The target is the beta domain region of a bacterial DNA polymerase.

Target sequence: MAERKSTNKLSATKAKQDSLETMLQSLKESLPELQARYGVKSLGIFSSYVHGQQKKGSDLDLLVEFNEQAPVTLVGFVRLERELGKVVGRKVDLVERDTLKPVIGKRILEELIPV

Starting antibody Fv, each chain numbered sequentially: VH: QVQLVQSGAEVKKPGSSVKVSCKASGGNINDYILSWVRQAPGQGLEWMGWIVGENGKTNYAQKFQGRVIITADESSNTAYMELNSLKSEDTAVYYCAKVRYDLYSDSDDDDDGALDIWGQGTMVTVSS VL: DIVLTQTPLSLPVSLGDQASISCRSSQSLVNNNGNTYLHWYLQKPGQSPKLLIYKVSNRYSGVPDRFSGSGSGTDFTLKISRVEAEDLGVYFCSQALYYPSMTFGAGTKLELK

Computed backbone of the complex, before any changes:
Amino acid sequence: MAERKSTNKLSATKAKQDSLETMLQSLKESLPELQARYGVKSLGIFSSYVHGQQKKGSDLDLLVEFNEQAPVTLVGFVRLERELGKVVGRKVDLVERDTLKPVIGKRILEELIPV
Amino acid sequence: QVQLVQSGAEVKKPGSSVKVSCKASGGNINDYILSWVRQAPGQGLEWMGWIVGENGKTNYAQKFQGRVIITADESSNTAYMELNSLKSEDTAVYYCAKVRYDLYSDSDDDDDGALDIWGQGTMVTVSS
Amino acid sequence: DIVLTQTPLSLPVSLGDQASISCRSSQSLVNNNGNTYLHWYLQKPGQSPKLLIYKVSNRYSGVPDRFSGSGSGTDFTLKISRVEAEDLGVYFCSQALYYPSMTFGAGTKLELK
Repeated sequence: MAERKSTNKLSATKAKQDSLETMLQSLKESLPELQARYGVKSLGIFSSYVHGQQKKGSDLDLLVEFNEQAPVTLVGFVRLERELGKVVGRKVDLVERDTLKPVIGKRILEELIPV
Repeated sequence: QVQLVQSGAEVKKPGSSVKVSCKASGGNINDYILSWVRQAPGQGLEWMGWIVGENGKTNYAQKFQGRVIITADESSNTAYMELNSLKSEDTAVYYCAKVRYDLYSDSDDDDDGALDIWGQGTMVTVSS
Repeated sequence: DIVLTQTPLSLPVSLGDQASISCRSSQSLVNNNGNTYLHWYLQKPGQSPKLLIYKVSNRYSGVPDRFSGSGSGTDFTLKISRVEAEDLGVYFCSQALYYPSMTFGAGTKLELK
């Protein structure tokens, strides 16, 4: 009984880690093309997936920074968000780094998992 | 053709809220990005925010952050803009407008962000 | 924030005149893909704005060829070769390059002398 409970906890923890690792790997494989097409400087994962607090079907929170000389249009941003969603197989909530307020931005940057 | 029809004029007191509706016809609101723009009497156009109909994602102009809520309801094919804590300087015509973009294009050349279809506007008057 | 400065703010004309309206951006509106995201709208009296020109020089569907747009980088011009009565109203330039915002110029009122 105790061994089964311990195994179930380990299996659930590993499944959460594998899901995040799978999404991270997919993002890394896609990043060079996205950098070329959209002027992406950096991409990172934050929020509930970082802390293991995600619910089934939770959006994946991604932080993006664009190259200074490569602004993105409204439609370009929406297309990028959709493409990232296809890459990871779930809804993505894409946040642009320059829109963060200083206090919240500092906390997000401290927990960010870089792609 | 796609049309955007807005709710009727409203008169509000300072400190209250207004919720303007924007109903789409000839298309599905989930396929649109809708922008909200206002125009005070005798003044120019001021962008307030936008919503992606498909997933409900919004962004608001910094001036309105914390006071504006933009939503979309697929079942009624209607978007809404709610502006809270109204002041007399919020007296304006409020427009919803469709962002022009092609879901089927692979090219950035088709991504222009122009507002190609506008609602008729909703006059909101804030007076004591 | 991007500032768009339109000149003149009021442009009195006679029908048949050529009209020229300027829009200047505080920052370049050229994207890495080579496109320039500057648009023009016309708001006729008592009406909603309507798209006139997109990406500097492209006429929207149904817009007469007497309207032409030009410019590069930060300086843009809308020209009307022969003003007609239906051209009267307020012209706005707009930028749509810098996510997440849109910006409008203050407008140029084209009106009869």

All structures and outcomes here are computed, with each effect judged from how a predicted interface scores rather than from experiment.

## Heavy Asp108

Problem: Heavy Asp108, in CDR-H3, has no lasting contact with the target. What happens with glutamate in its place?

Solution: The candidate ranks about the same, so the starting antibody remains the working design. The longer acid only grazes target Arg37 and Tyr38.

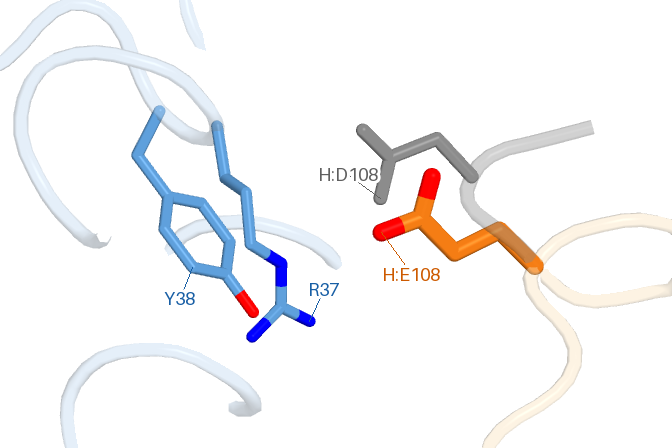
Glutamate (orange) in place of heavy Asp108 (gray), with target Arg37 and Tyr38 (blue). These views use one predicted model apiece and draw its polar contacts as dashes; the discussion ignores those that don't recur across predictions.

## Heavy Tyr101 and light Ala96

Problem: Heavy Tyr101 rests on target Val75, and light Ala96 brushes target Thr73. What follows from glutamate in place of Tyr101 and leucine in place of Ala96?

Solution: The modelled interaction gets weaker, and both are dropped. Glutamate keeps the Val75 contact and leucine reaches target Leu74, so the contacts explain little, and neither mutation can be singled out.

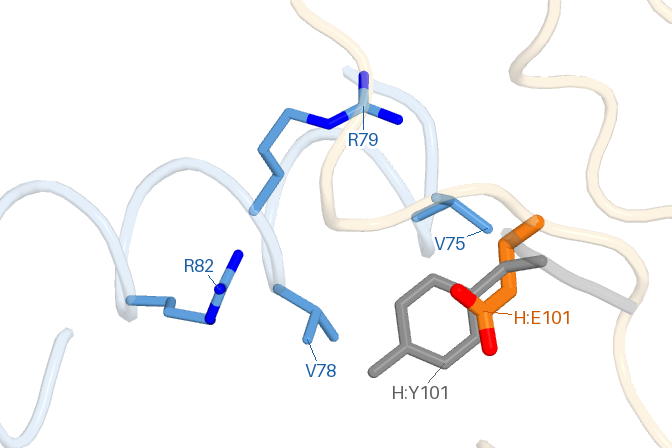
Glutamate in place of heavy Tyr101, with target Val75, Val78, Arg79 and Arg82.

## Heavy Gly113

Problem: Heavy Gly113 scarcely meets target Val75. How does aspartate fare in its place?

Solution: It ranks better and joins the working design. Aspartate hydrogen-bonds to target Thr73 and the backbone of Leu74 and Val75. These last two begin a helix, where exposed backbone NH groups probably welcome a carboxylate.

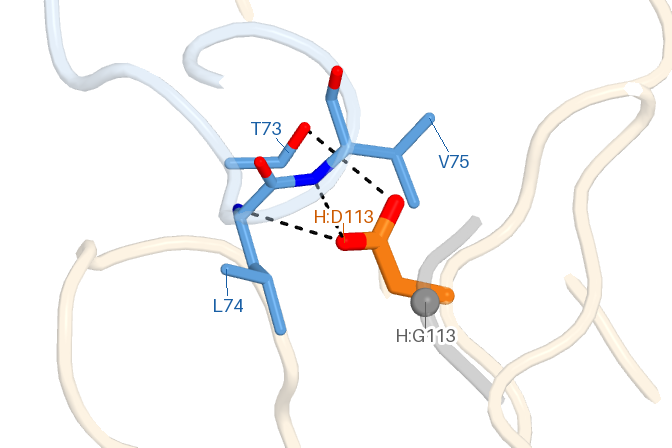
Aspartate in place of heavy Gly113, with target Thr73, Leu74 and Val75.

## Heavy Trp50

Problem: Heavy Trp50, in CDR-H2, lies against target Leu74. What does arginine do in its place?

Solution: It is predicted to impair binding, so tryptophan stays. Arginine still touches Leu74, but a flexible, charged side chain likely covers it less well than a broad ring.

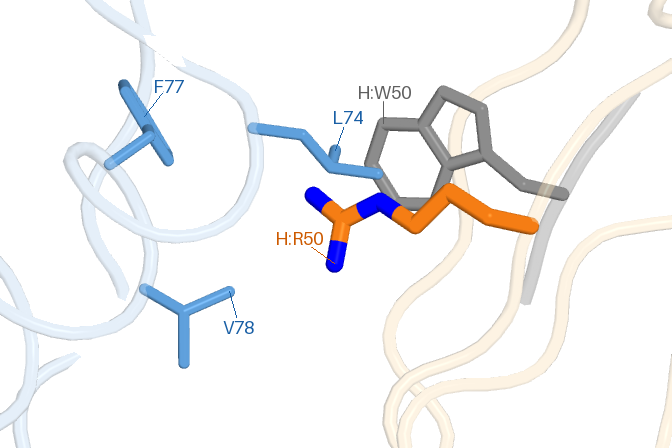
Arginine in place of heavy Trp50, with target Leu74, Phe77 and Val78.

## Heavy Asn59

Problem: Heavy Asn59 makes no consistent target contact. Does aspartate in its place matter?

Solution: The ranking hardly moves, and asparagine is kept. Aspartate finds no partner either.

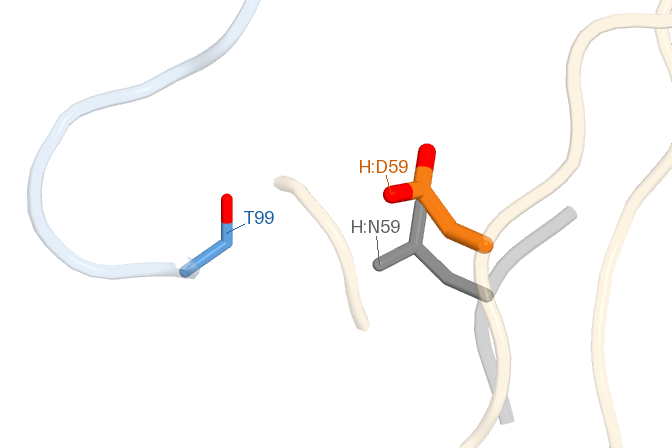
Aspartate in place of heavy Asn59, with target Thr99.

## Heavy Asp108 again

Problem: In the working design, heavy Asp108 skims target Arg79. What about phenylalanine in its place?

Solution: Predicted binding is essentially unchanged, and aspartate stays. The ring settles against target Tyr38, Gly76 and Arg79, so added contact need not bring a gain.

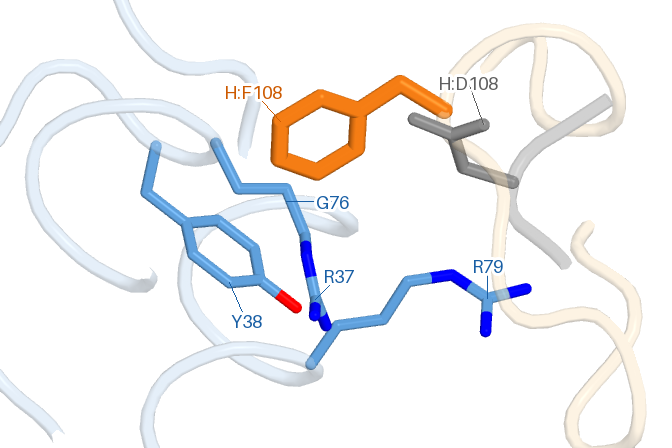
Phenylalanine in place of heavy Asp108, with target Arg37, Tyr38, Gly76 and Arg79.

## Heavy Ile33

Problem: Heavy Ile33, in CDR-H1, covers target Leu74 and Val78. What comes of proline in its place?

Solution: The candidate ranks worse and is set aside. Proline hardly reaches either residue, probably leaving this hydrophobic patch poorly covered.

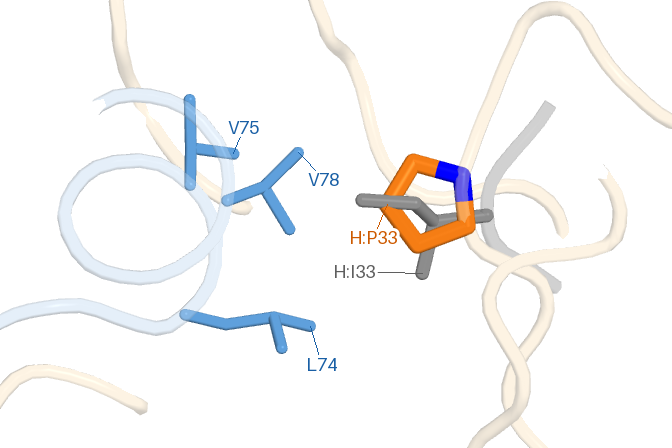
Proline in place of heavy Ile33, with target Leu74, Val75 and Val78.

## Heavy Asp113

Problem: Heavy Asp113 hydrogen-bonds to target Thr73 and the Leu74 and Val75 backbone. How does leucine, similar in shape, do in its place?

Solution: The modelled interaction weakens, so aspartate remains. Leucine touches Thr73 and Val75 but cannot make those bonds, suggesting that this site rewards polar chemistry over mere filling.

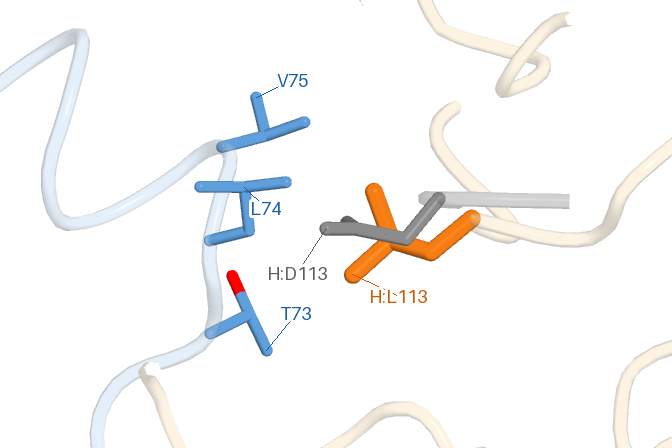
Leucine in place of heavy Asp113, with target Thr73, Leu74 and Val75.

## Light Tyr99

Problem: Light Tyr99, in CDR-L3, contacts target Val72, Leu74, Phe77 and Glu96, and forms a backbone hydrogen bond with Val72. What happens with glycine in its place?

Solution: This candidate ranks worse, and tyrosine is retained. The packing largely vanishes along with the backbone bond, so the ring probably both fills the site and steadies the loop.

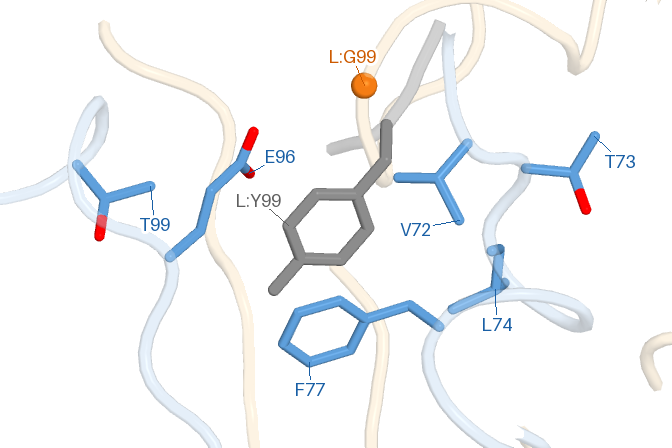
Glycine in place of light Tyr99, with target Val72, Thr73, Leu74, Phe77, Glu96 and Thr99.

## Heavy Ile33 and light Tyr99

Problem: Both residues touch target Leu74, among others. What results from tyrosine in place of heavy Ile33 and histidine in place of light Tyr99?

Solution: The pair is predicted to impair binding and is discarded. The new tyrosine leaves Leu74, lying on target Val75 and Val78 and hydrogen-bonding to Arg82. Histidine keeps much of the old packing and bonds to target Glu96. Poorer cover of Leu74 may contribute, but the mutations' effects cannot be separated.

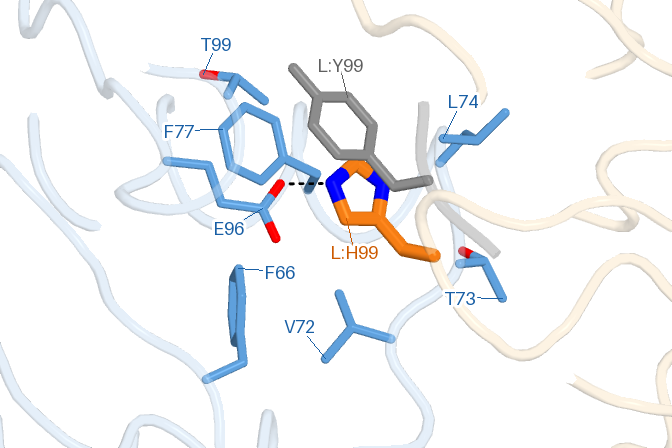
Histidine in place of light Tyr99, with target Val72, Leu74, Phe77 and Glu96 among those drawn.

## Heavy Asn59 again

Problem: Heavy Asn59 still lacks a regular partner. What does the longer glutamine do in its place?

Solution: The candidate ranks level with the working design, which stands. Glutamine reaches target Thr99, apparently to little effect.

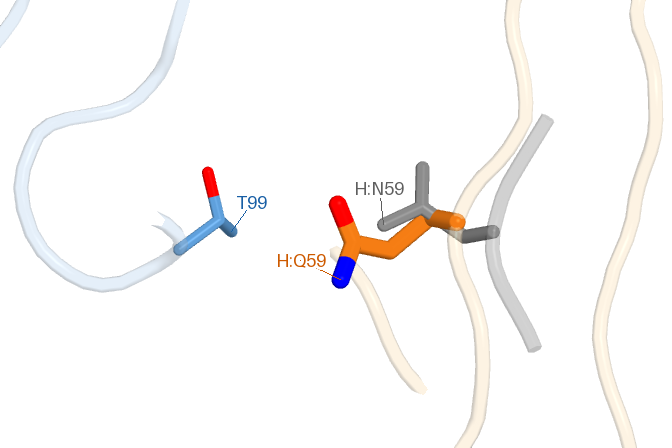
Glutamine in place of heavy Asn59, with target Thr99.

## Heavy Tyr101

Problem: Heavy Tyr101 leans on target Val75. What is the effect of aspartate in its place?

Solution: The modelled interaction gets stronger, and the mutation is carried forward. Aspartate still touches Val75, while heavy Leu103 gains contact with target Val75 and Arg79. A short acid may let the loop settle beside this arginine-bearing helix. However, Leu103 also gained contacts in the earlier glutamate candidate, which carried a second mutation and ranked worse, so the cause is uncertain.

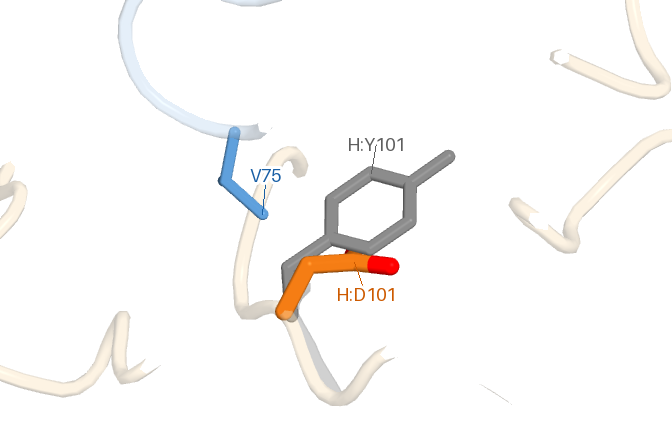
Aspartate in place of heavy Tyr101, with target Val75.

## Light Leu97

Problem: Light Leu97 sits against target Pro71, and its backbone hydrogen-bonds to that of target Thr73. How does tryptophan fare in its place?

Solution: It ranks worse, so leucine stays. The Pro71 contact survives but the backbone bond does not, perhaps because the bulky ring displaces the loop.

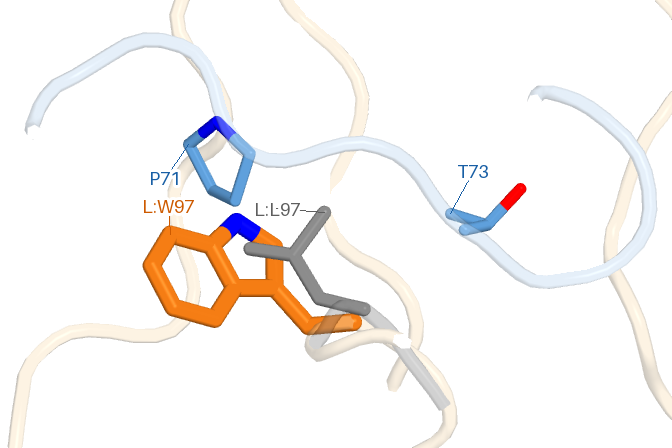
Tryptophan in place of light Leu97, with target Pro71 and Thr73.

## Light Tyr37

Problem: Light Tyr37, in CDR-L1, presses on target Thr73. What changes with isoleucine in its place?

Solution: The mutation is predicted to impair binding and is dropped. Isoleucine still meets Thr73, but light Leu97 loses its backbone bond and light Tyr99 its packing on target Val72. The ring may therefore brace neighbouring CDR-L3.

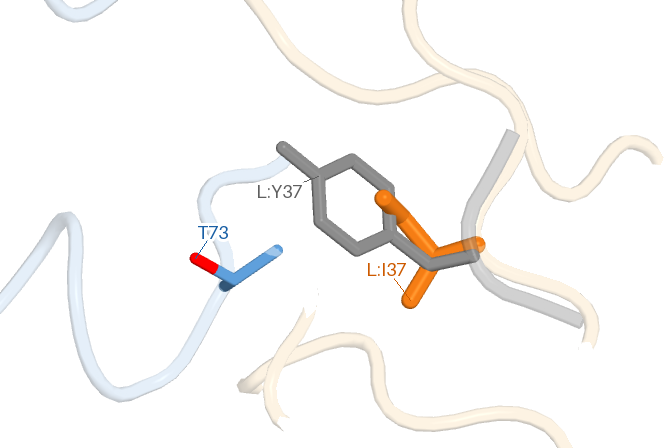
Isoleucine in place of light Tyr37, with target Thr73.

## Light Asn32 and Pro100

Problem: Light Asn32 contacts target Ala70, and light Pro100 just brushes target Thr99. What follows from isoleucine in place of Asn32 and asparagine in place of Pro100?

Solution: Together they are predicted to improve binding, and both enter the working design. Neither new side chain does more than graze the target. However, light Tyr99 gains a hydrogen bond to target Glu96 and heavy Val99 meets target Leu74, while heavy Asp113 loses its bond to target Thr73. The benefit may be indirect, and it cannot be assigned to either mutation.

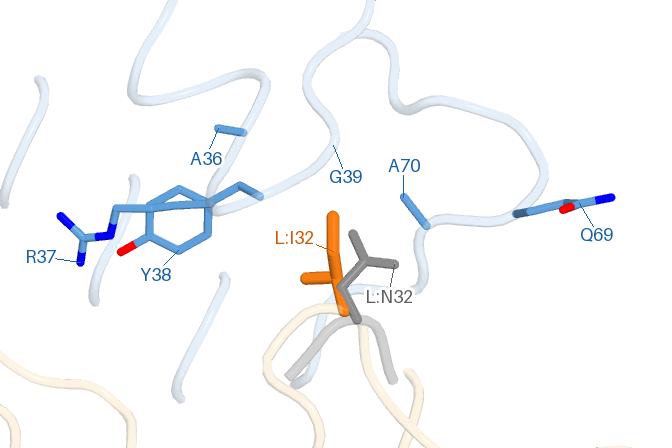
Isoleucine in place of light Asn32, with target Ala36, Arg37, Tyr38, Gly39, Gln69 and Ala70.

## Light Tyr98

Problem: Light Tyr98 lies against target Pro71. What does lysine do in its place?

Solution: The modelled interaction holds about steady, and tyrosine is kept. Lysine only skims target Pro71, Val72 and Thr73, suggesting that the ring's contact is dispensable.

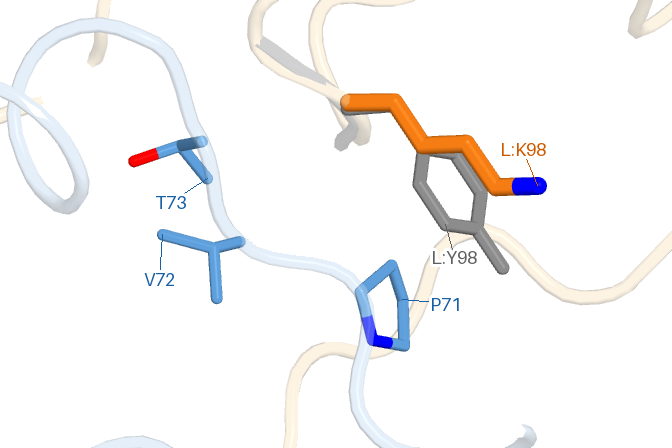
Lysine in place of light Tyr98, with target Pro71, Val72 and Thr73.

## What this target wants

The best design carries heavy Asp101 and Asp113 with light Ile32 and Asn100. It ranks far better than the start, and its interface is predicted with confidence.

Final sequence: VH: QVQLVQSGAEVKKPGSSVKVSCKASGGNINDYILSWVRQAPGQGLEWMGWIVGENGKTNYAQKFQGRVIITADESSNTAYMELNSLKSEDTAVYYCAKVRDDLYSDSDDDDDDALDIWGQGTMVTVSS VL: DIVLTQTPLSLPVSLGDQASISCRSSQSLVNINGNTYLHWYLQKPGQSPKLLIYKVSNRYSGVPDRFSGSGSGTDFTLKISRVEAEDLGVYFCSQALYYNSMTFGAGTKLELK

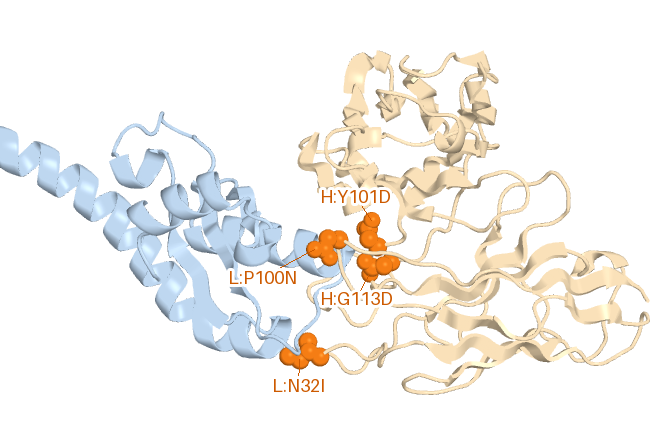
The final complex, with the target pale blue, the binder pale orange and mutated side chains as orange spheres.

The predictions favor hydrophobic cover for target Leu74, Phe77 and Val78, supplied by heavy Ile33, heavy Trp50 and light Tyr99. They favor aspartate at heavy 113, bonding to the start of the target helix, and aspartate over tyrosine at heavy 101. Along target Pro71 to Thr73, they favor keeping light Leu97 and Tyr99 with their backbone bonds, and the ring of light Tyr37.

Salt bridges complete the modelled interface, though no candidate mutates them: heavy Glu54 with target Arg82, heavy Asp111 with target Arg79, and heavy Lys57 with target Glu81 and Asp93. Heavy 59, heavy 108 and light 98 tolerate the changes tried.

The predictions argue against shrinking or charging the cover over Leu74, putting a nonpolar side chain at heavy 113, or adding bulk at light 97.